The target is 2-amino-4-hydroxy-6-hydroxymethyldihydropteridine pyrophosphokinase from Candidatus Kinetoplastibacterium.

Target sequence: MDNVKTYISLGSNQGNSLKNIEEVIKYLKNVFIRTNCKTSRIYLTEPINADGPYFVNAVMQIYLNMEPFALLKKIQETENIFGRIRSYKNAPRTMDIDILLYGQKIIQHQNLIIPHPRMHERLFVLKPLQDIDMYLEIPNHGKINLLIDKINNQKISVIK

Starting nanobody, numbered sequentially along the chain: EVKLVESGGGLVQPGGSLRLSCAASGFIFSYSYMGWYRQTPGKQRDLVADINTSGNAYYGDSVKGRFTISRDNTKNTVYLQMNSLKPEDTAVYYCARIVRDLKEETIYWGQGTQVTVSS

Backbone model:
Amino acid sequence: MDNVKTYISLGSNQGNSLKNIEEVIKYLKNVFIRTNCKTSRIYLTEPINADGPYFVNAVMQIYLNMEPFALLKKIQETENIFGRIRSYKNAPRTMDIDILLYGQKIIQHQNLIIPHPRMHERLFVLKPLQDIDMYLEIPNHGKINLLIDKINNQKISVIK
Amino acid sequence: EVKLVESGGGLVQPGGSLRLSCAASGFIFSYSYMGWYRQTPGKQRDLVADINTSGNAYYGDSVKGRFTISRDNTKNTVYLQMNSLKPEDTAVYYCARIVRDLKEETIYWGQGTQVTVSS
């Protein structure tokens, strides 16, 4: 297997969200210790369509030897580790991890869509991606710097 | 394409038990988060229980200790064992496939099965 350039999104809106993101980044760096790994700055962001709590978001770039569905399984295991504590009815999960890109692959499956179908519409994805690779192009959607310029109604700020 | 078919609802006396089943197709079941929701007339659907891909479960406070969610990945089926049923548990129960997607959840619903707890 070749080392494939992969991007994943991290989000938390429950508990100490900043600490959750920092701990997941540390955990995943240890899981993928023998690969090149870059992390974005950490952002405070609004919920999409609800009056819910603000999110803390980041993106990681990881070069992987892992197949896309094996990566999906590893991500779900990681979410289960960090999201197993739920303190009230209908509480959000404490950790969301999504696959954004897997090299130049295009996957259309009920369980996995790559490139992520809404990544091009979300500042909480695009701004962290820009930290890592300002010239990144999303297959079929174009350069992220142009996509960011089109979005004017999403609040985002850097925490770290 | 995604299809969820519930069974096992019915009429039961208080203190009784029921087991709900949900047969799933149109996706890879073992890679999916599953759940049970319930709805009384005039109210939103409430989470009863969910179960992740590793078999770890979460329960609403009103059913904790009485209900058990489980899954059988070889049969593509999720179950809800309901014990010590109360009149307050009367509702339509829905099987759910839960997909998280960049801060959002999309829920695929079954048709629902009626559970009635009546003395």
């Amino acid at each position: 297997m070749d080392n494939v350039k992969t991007y994943i999104s991290l989000g938390s809106n429950q508990g100490n969200s900043l600490k959750n993101i920092e701990e997941v980044i540390k955990y995943l760096k240890n899981v993928f210790i023998r690969t090149n790994c870059k992390t974005s700055r950490i952002y405070l962001t609004e919920p999409i369509n609800a009056d819910g709590p603000y999110f803390v978001n980041a993106v990681m770039q990881i070069y992987l030897n892992m197949e896309p569905f094996a990566l999906l399984k590893k991500i779900q295991e990681t979410e289960n580790i960090f999201g197993r504590i739920r303190s009230y009815k209908n509480a959000p999960r404490t950790m969301d991890i999504d696959i954004l890109l897997y090299g130049q692959k295009i996957i259309q499956h009920q369980n996995l869509i790559i490139p992520h179908p809404r990544m091009h519409e979300r500042l909480f994805v695009l701004k962290p991606l820009q930290d890592i690779d300002m010239y990144l192009e999303i297959p079929n959607h174009g350069k992220i710097n142009l996509l960011i310029d089109k979005i004017n109604n999403q609040k985002i700020s850097v925490i770290k | 394409e995604v299809k969820l078919v519930e069974s096992g609802g019915g009429l039961v006396q208080p203190g009784g038990s029921l087991r709900l089943s949900c047969a799933a197709s149109g996706f890879i079941f073992s890679y999916s988060y599953m759940g049970w929701y319930r709805q009384t007339p005039g109210k939103q659907r409430d989470l009863v229980a969910d179960i992740n891909t590793s078999g770890n479960a979460y329960y609403g406070d009103s059913v904790k200790g009485r209900f058990t969610i489980s899954r059988d990945n070889t049969k593509n089926t999720v179950y809800l064992q309901m014990n010590s049923l109360k009149p307050e548990d009367t509702a339509v129960y829905y099987c759910a496939r839960i997909v998280r997607d960049l801060k959002e959840e999309t829920i695929y619903w079954g048709q629902g099965t009626q559970v009635t707890v009546s003395s």

All structures and binding effects here come from computed models of the complex, not from measurements.

Q: In the binder's CDR2, Thr53 grazes target Gln76 and Asn80, and Tyr58 grazes target Asn90. What happens with Thr53His and Tyr58Glu together?

A: Predicted binding is weaker, so the start remains the parent. The variant cannot be placed reliably on the target, and such faint original contacts do not explain the loss.

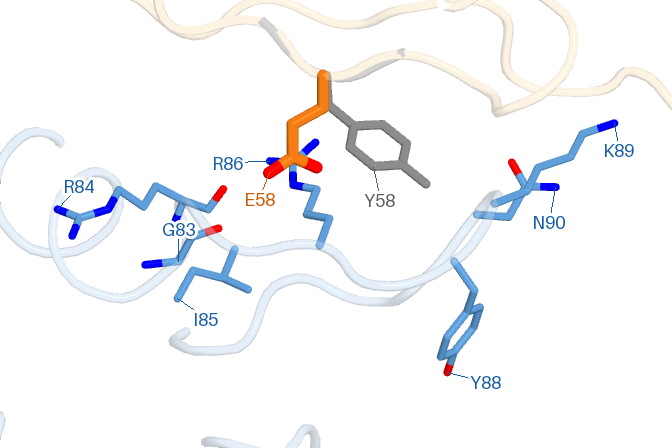
Tyr58Glu is overlaid on the parent's pose near target Arg86, Tyr88 and Asn90, with the old side chain gray, the new one orange and target residues blue. Each close-up shows one of several predicted models, with close polar atoms joined by dashes; the text follows the consensus of the predictions, so the two can differ.

Q: Binder Leu102, in CDR3, nestles against target Asp98, His116, Phe124 and Val125, and its backbone hydrogen-bonds to Asp98. How does Leu102Ile fare?

A: It is predicted to bind worse, and its docking is uncertain. Both side chains are equally large and nonpolar, so the site probably cares about shape: isoleucine branches closer to the backbone.

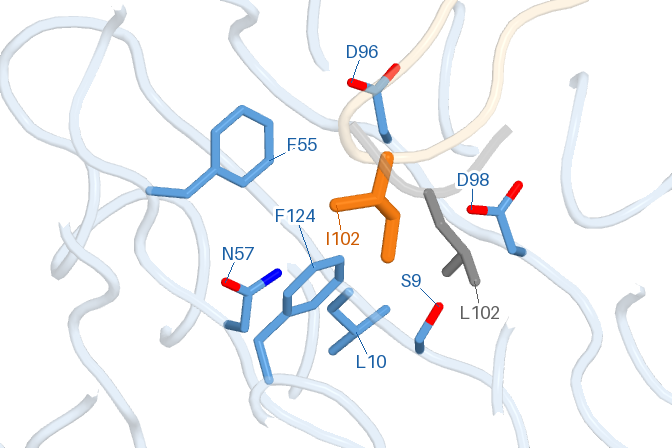
Leu102Ile is shown with target Phe55, Asp98 and Phe124.

Q: Binder Tyr31, in CDR1, rests on target Phe69 and Leu72, with a backbone hydrogen bond to Gln76. Binder Arg100, in CDR3, forms a salt bridge with target Asp96 but lies against the like-charged Arg93. What do Tyr31Asn and Arg100Glu do?

A: The pair is predicted to diminish binding, and no dependable arrangement emerges. Lost nonpolar contact or repulsion from target Asp96 could each be responsible.

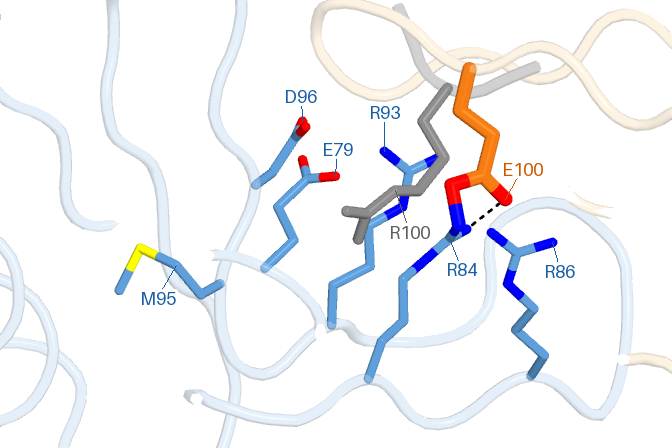
Arg100Glu is shown among target Arg84, Arg93 and Asp96.

Q: Binder Asn56, in CDR2, has no consistent partner, while Asp101, in CDR3, hydrogen-bonds to target His116 and pairs with Arg118. What follows from Asn56Gln with Asp101Ala?

A: Predicted binding is much stronger, and this variant becomes the parent. Gln56 only brushes target Asn80 and Arg84. Ala101 still touches His116, and binder Leu102 now also reaches target Leu100 and Met119. Removing a carboxylate that is costly to bury may let the loop settle more snugly, though neither replacement is tested alone.

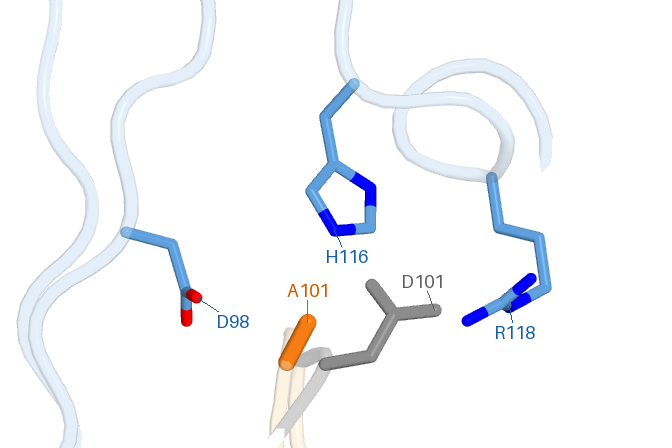
Asp101Ala is shown beside target Asp98, His116 and Arg118.

Q: Binder Glu104, in CDR3, touches target Ile48 and forms salt bridges with Arg118 and Arg122. What is the effect of Glu104Ser?

A: It is predicted to be strongly deleterious, leaving no trustworthy model of the complex. A short, neutral serine presumably cannot stand in for a negative charge beside those arginines.

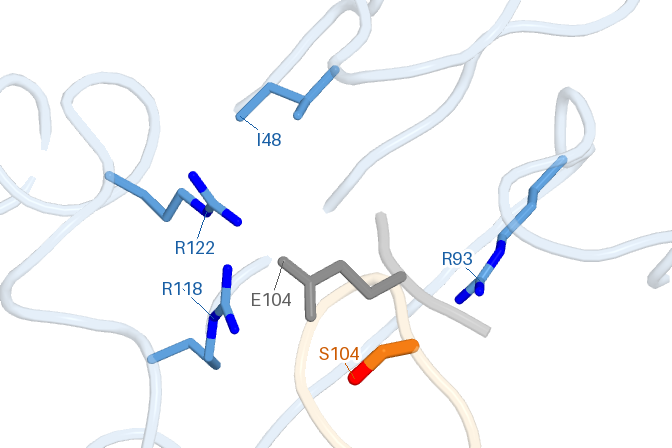
Glu104Ser is shown with target Ile48, Arg118 and Arg122.

Q: Binder Arg97, in CDR3, hydrogen-bonds to the backbone and side chain of target Gln110, while binder Tyr31 covers target Phe69 and Leu72. How does Tyr31Arg with Arg97Lys compare?

A: It ranks far lower, and its position on the target is unresolved. Arg31 may bring charge onto a nonpolar patch, and Lys97 may miss hydrogen bonds that arginine's broader tip can make.

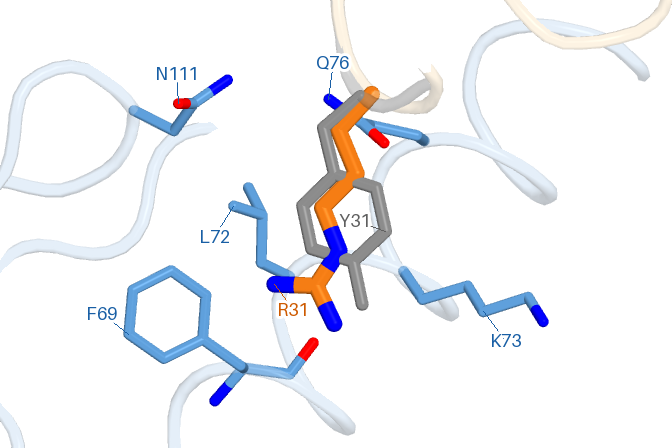
Tyr31Arg is overlaid on the parent's pose near target Phe69, Leu72 and Lys73.

Q: Binder Ala101 touches target His116. Binder Lys103, also in CDR3, hydrogen-bonds to target Thr45 and the Glu46 backbone and lies along Ile48, Phe55 and Phe124. What about Ala101Glu with Lys103Gly?

A: The variant is predicted to bind worse. Glu101 gains a hydrogen bond to His116 and a salt bridge to target Arg118, while Gly103 merely skims target Asp96. Binder Leu102 trades target Leu100 and Met119 for Arg118, and binder Glu104 leaves Ile48. An added salt bridge evidently does not guarantee a better prediction.

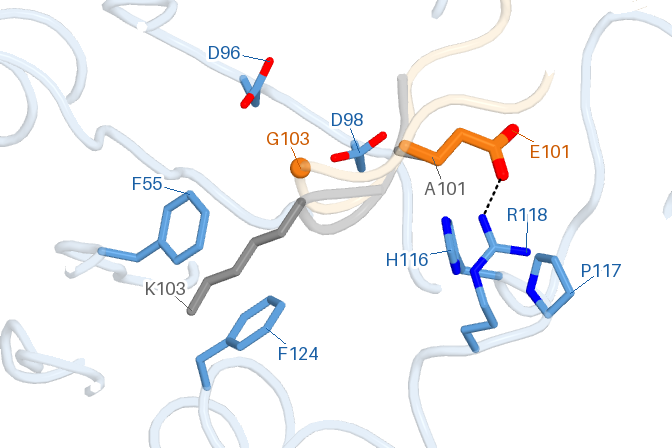
Lys103Gly and Ala101Glu are shown with target Phe55, Asp96, His116 and Arg118.

Q: Binder Arg97 holds target Gln110 through hydrogen bonds. What does Arg97Ser do on its own?

A: It is predicted to diminish binding. Ser97 keeps no lasting contact with the target, most likely because it is too short to reach Gln110.

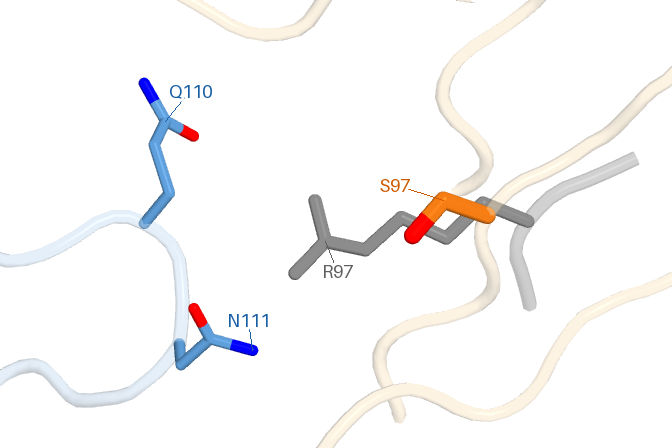
Arg97Ser is shown near target Gln110 and Asn111.

Q: Binder Lys103 runs past target Phe55 and Phe124 to Thr45 and Glu46. How does Lys103Gly fare alone?

A: It is predicted to be neutral, and the parent stays. Gly103 makes only glancing contact with target Phe55 and Asp96, and binder Leu102 and Glu104 shift partners as they do when Ala101Glu is included. Lysine thus seems dispensable, which points to Ala101Glu as the cause of that pair's loss.

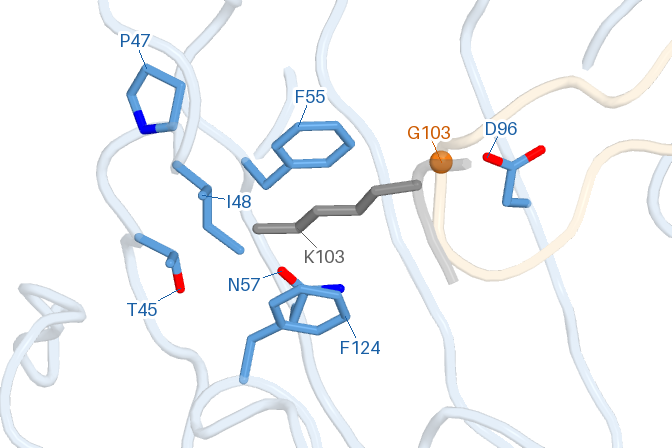
Lys103Gly is shown with target Thr45, Ile48, Phe55 and Phe124.

Q: What if Lys103Met keeps a long binder side chain but removes the amino group that bonds to target Thr45 and Glu46?

A: Predicted binding is about the same, and the replacement is not kept. Met103 lies against target Gly11, Ser12, Asn13, Phe55, Asp96 and Phe124, with a backbone hydrogen bond to Asp96. These gains may just offset the losses, which again include binder Leu102's contact with target Leu100 and Met119.

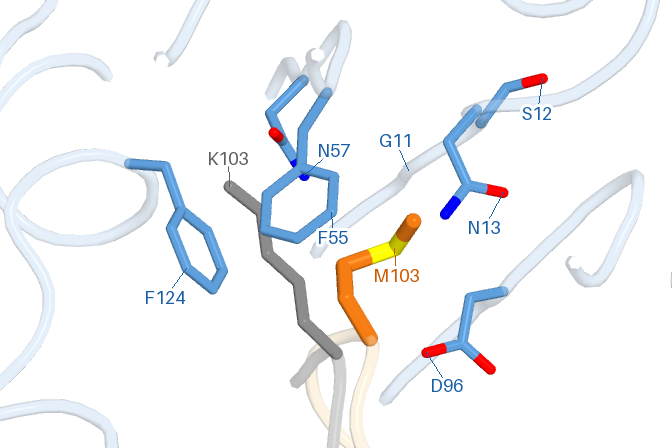
Lys103Met is shown with target Gly11, Ser12, Asn13 and Phe55.

Q: Binder Ile28, in CDR1, sits against target Phe69, His109 and Asn111, with a backbone hydrogen bond to Asn111. What happens when Ile28Ser accompanies Lys103Met, which replaces the lysine bonded to target Thr45?

A: This variant ranks lower. Ser28 adds a hydrogen bond to Asn111 but gives up Phe69 and His109. Binder Arg97 also loses a bond to target Gln110, and binder Ala101 leaves target His116. Met103 sits as it does alone, where it is neutral, so the loss of isoleucine's nonpolar bulk is the likely cause.

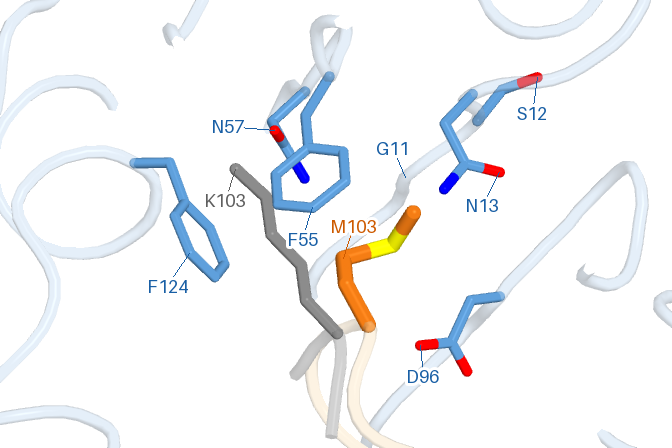
Lys103Met is shown beside target Asn13, Phe55, Asp96 and Phe124.

Q: Binder Ser54, in CDR2, touches and hydrogen-bonds to target Asn80, and binder Ala101 meets target His116. What do Ser54Thr and Ala101Phe bring?

A: Predicted binding is weaker. Thr54 keeps the hydrogen bond but fits less closely against Asn80, while Phe101 contacts target His116 and Pro117. Either position may be short of room for the extra bulk.

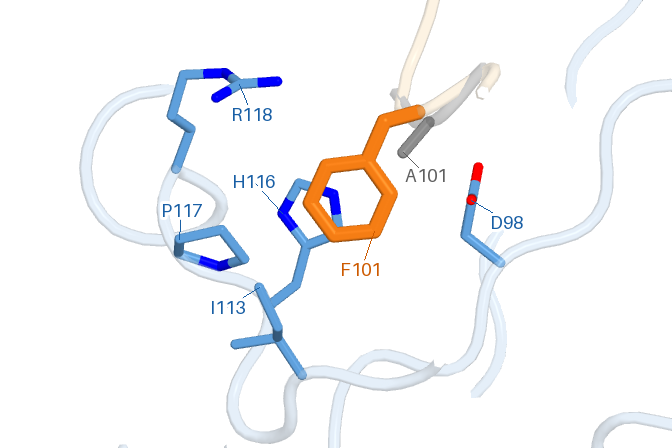
Ala101Phe is shown with target His116, Pro117 and Arg118.

Q: How does Arg97Thr fare, putting a branched side chain where the binder hydrogen-bonds to target Gln110?

A: It is predicted to bind far worse. Like serine, Thr97 finds no stable partner. Binder Leu47 now meets target Tyr88, and binder Asp50 and Ile98 meet target Ser87, suggesting that the nanobody shifts after losing its hold on Gln110.

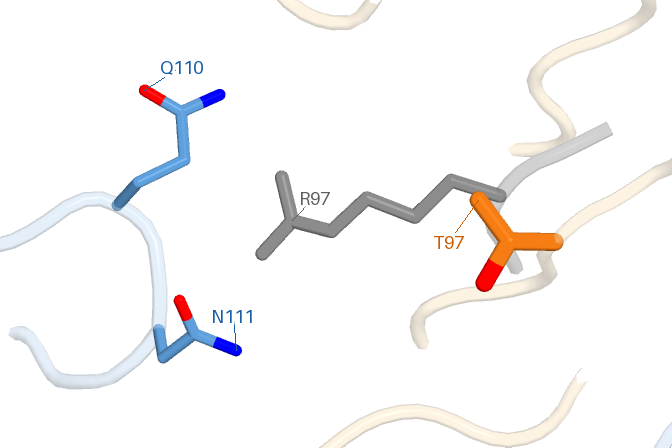
Arg97Thr is shown near target Gln110 and Asn111.

Q: In this parent, binder Tyr58 leans on target Arg86, and binder Glu104 engages target Ile48, Arg118 and Arg122. What results from Tyr58Asn with Glu104Asp?

A: The pair is predicted to be deleterious. Asn58 still touches Arg86, and Asp104 keeps the salt bridges but loses Ile48. Shorter reach at 104 or the missing ring at 58 could account for it.

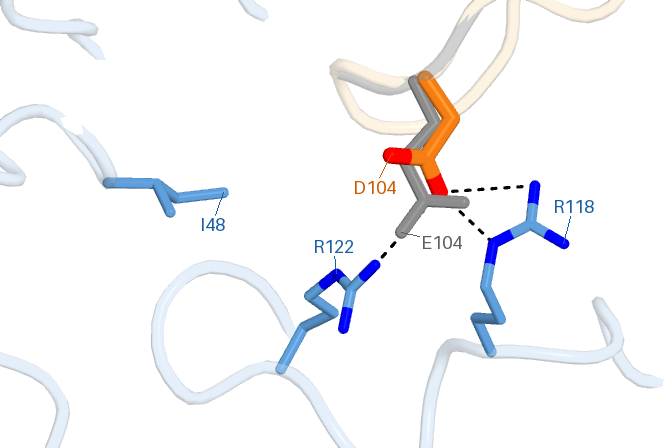
Glu104Asp is shown with target Ile48, Arg118 and Arg122.

Q: Binder Thr53 now hydrogen-bonds to target Asn80, while binder Glu104 pairs with target Arg118 and Arg122. How do Thr53Val and Glu104Ile fare together?

A: Predicted binding is much weaker, with no reliable placement. Neither new side chain can make the old polar contacts. Given Glu104Ser, the lost charge is a plausible cause, although Val53 may contribute.

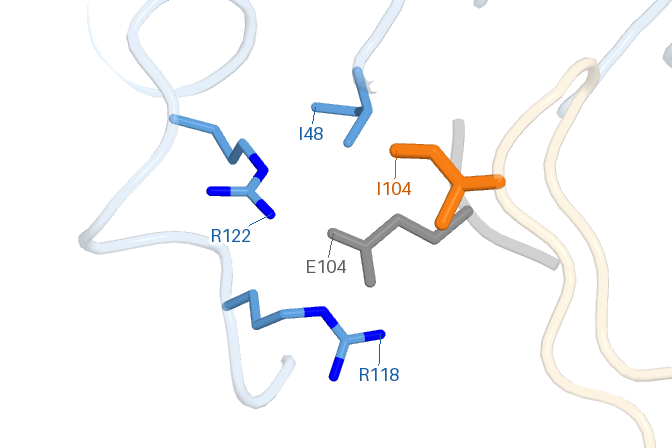
Glu104Ile is overlaid on the parent's pose beside target Ile48, Arg118 and Arg122.

Q: Binder Lys103 bonds to target Thr45 and the Glu46 backbone, alongside Ile48, Phe55 and Phe124. What does Lys103Arg do?

A: It is predicted to boost binding and is carried forward. Arg103 keeps those hydrogen bonds and the aromatic contacts and adds a bond to target Asn57, although it and binder Glu104 lose touch with Ile48. Since glycine and methionine merely match lysine, the benefit probably comes from the guanidinium group's wider hydrogen bonding rather than charge alone.

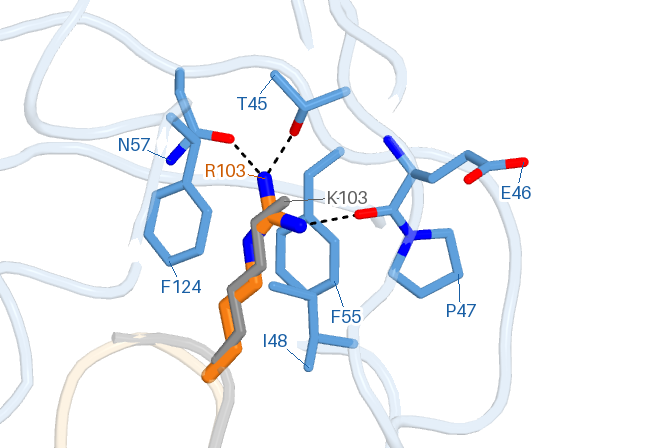
Lys103Arg is shown with target Thr45, Glu46, Phe55 and Asn57.

Q: Binder Tyr31 now contacts target Phe69, Leu72 and Lys73, and its backbone bonds to Gln76. What is the effect of Tyr31Leu?

A: It is predicted to bind better and becomes the parent. Leu31 gives up Phe69 and Leu72, keeps Lys73 and Gln76, and adds a backbone hydrogen bond to target Asn111. Binder Tyr33 and Arg97 gain close contact with target Gln76 and Gln110, respectively. The smaller nonpolar side chain may allow the surrounding loops to seat better.

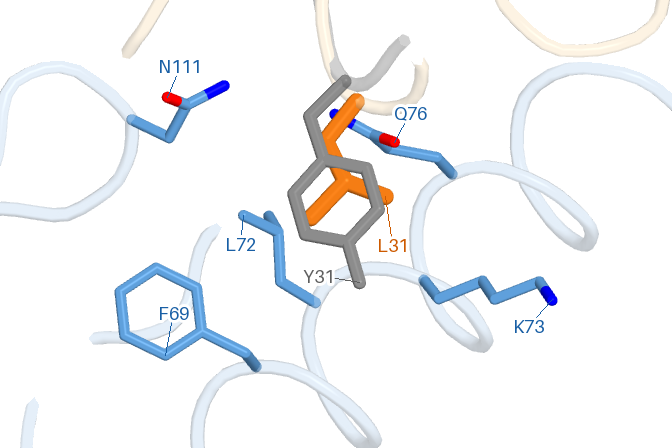
Tyr31Leu is shown with target Phe69, Lys73, Gln76 and Asn111.

This last variant is the best overall. It carries Tyr31Leu, Asn56Gln, Asp101Ala and Lys103Arg, has a confidently modelled interface, and is predicted to bind far better than the start.

Final sequence: EVKLVESGGGLVQPGGSLRLSCAASGFIFSLSYMGWYRQTPGKQRDLVADINTSGQAYYGDSVKGRFTISRDNTKNTVYLQMNSLKPEDTAVYYCARIVRALREETIYWGQGTQVTVSS

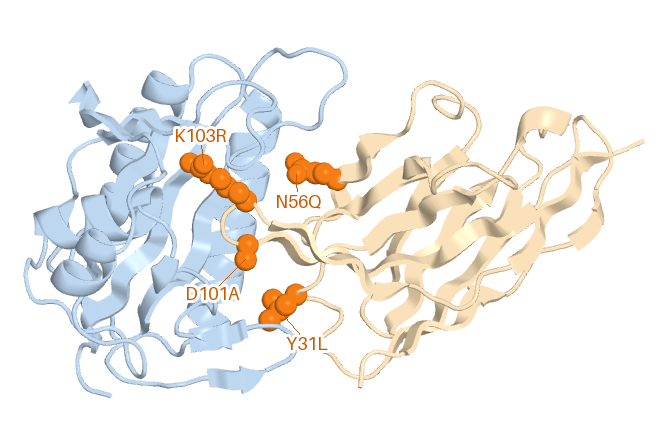
The whole final complex is shown with the target pale blue, the binder pale orange and the side chains that differ from the start as orange spheres.

Against this target, the predictions favor a binder whose CDR3 combines long charged side chains with a well-fitted nonpolar one. They favor Arg97 to reach target Gln110, Leu102 to fill the site around target Leu100, Met119, Phe124 and Val125, and Glu104 to pair with target Arg118 and Arg122. Binder position 103 is tolerant, but does best with arginine bonding to target Thr45, Glu46 and Asn57. Position 101 appears to suit a small, uncharged alanine, though that evidence comes from paired replacements.

In the binder's CDR1, the models prefer aliphatic side chains: Ile28 against target Phe69 and His109, and Leu31 against target Lys73. Binder Tyr33, Asn52, Thr53 and Ser54 surround target Asn80 with hydrogen bonds in the best design, although none is tested alone.

The predictions argue against shortening binder Arg97, removing the charge at 104, moving the branch at 102, and probably against serine at 28 or a large or acidic residue at 101. They do not reliably reward an extra hydrogen bond or salt bridge, so each is best weighed against the packing it displaces.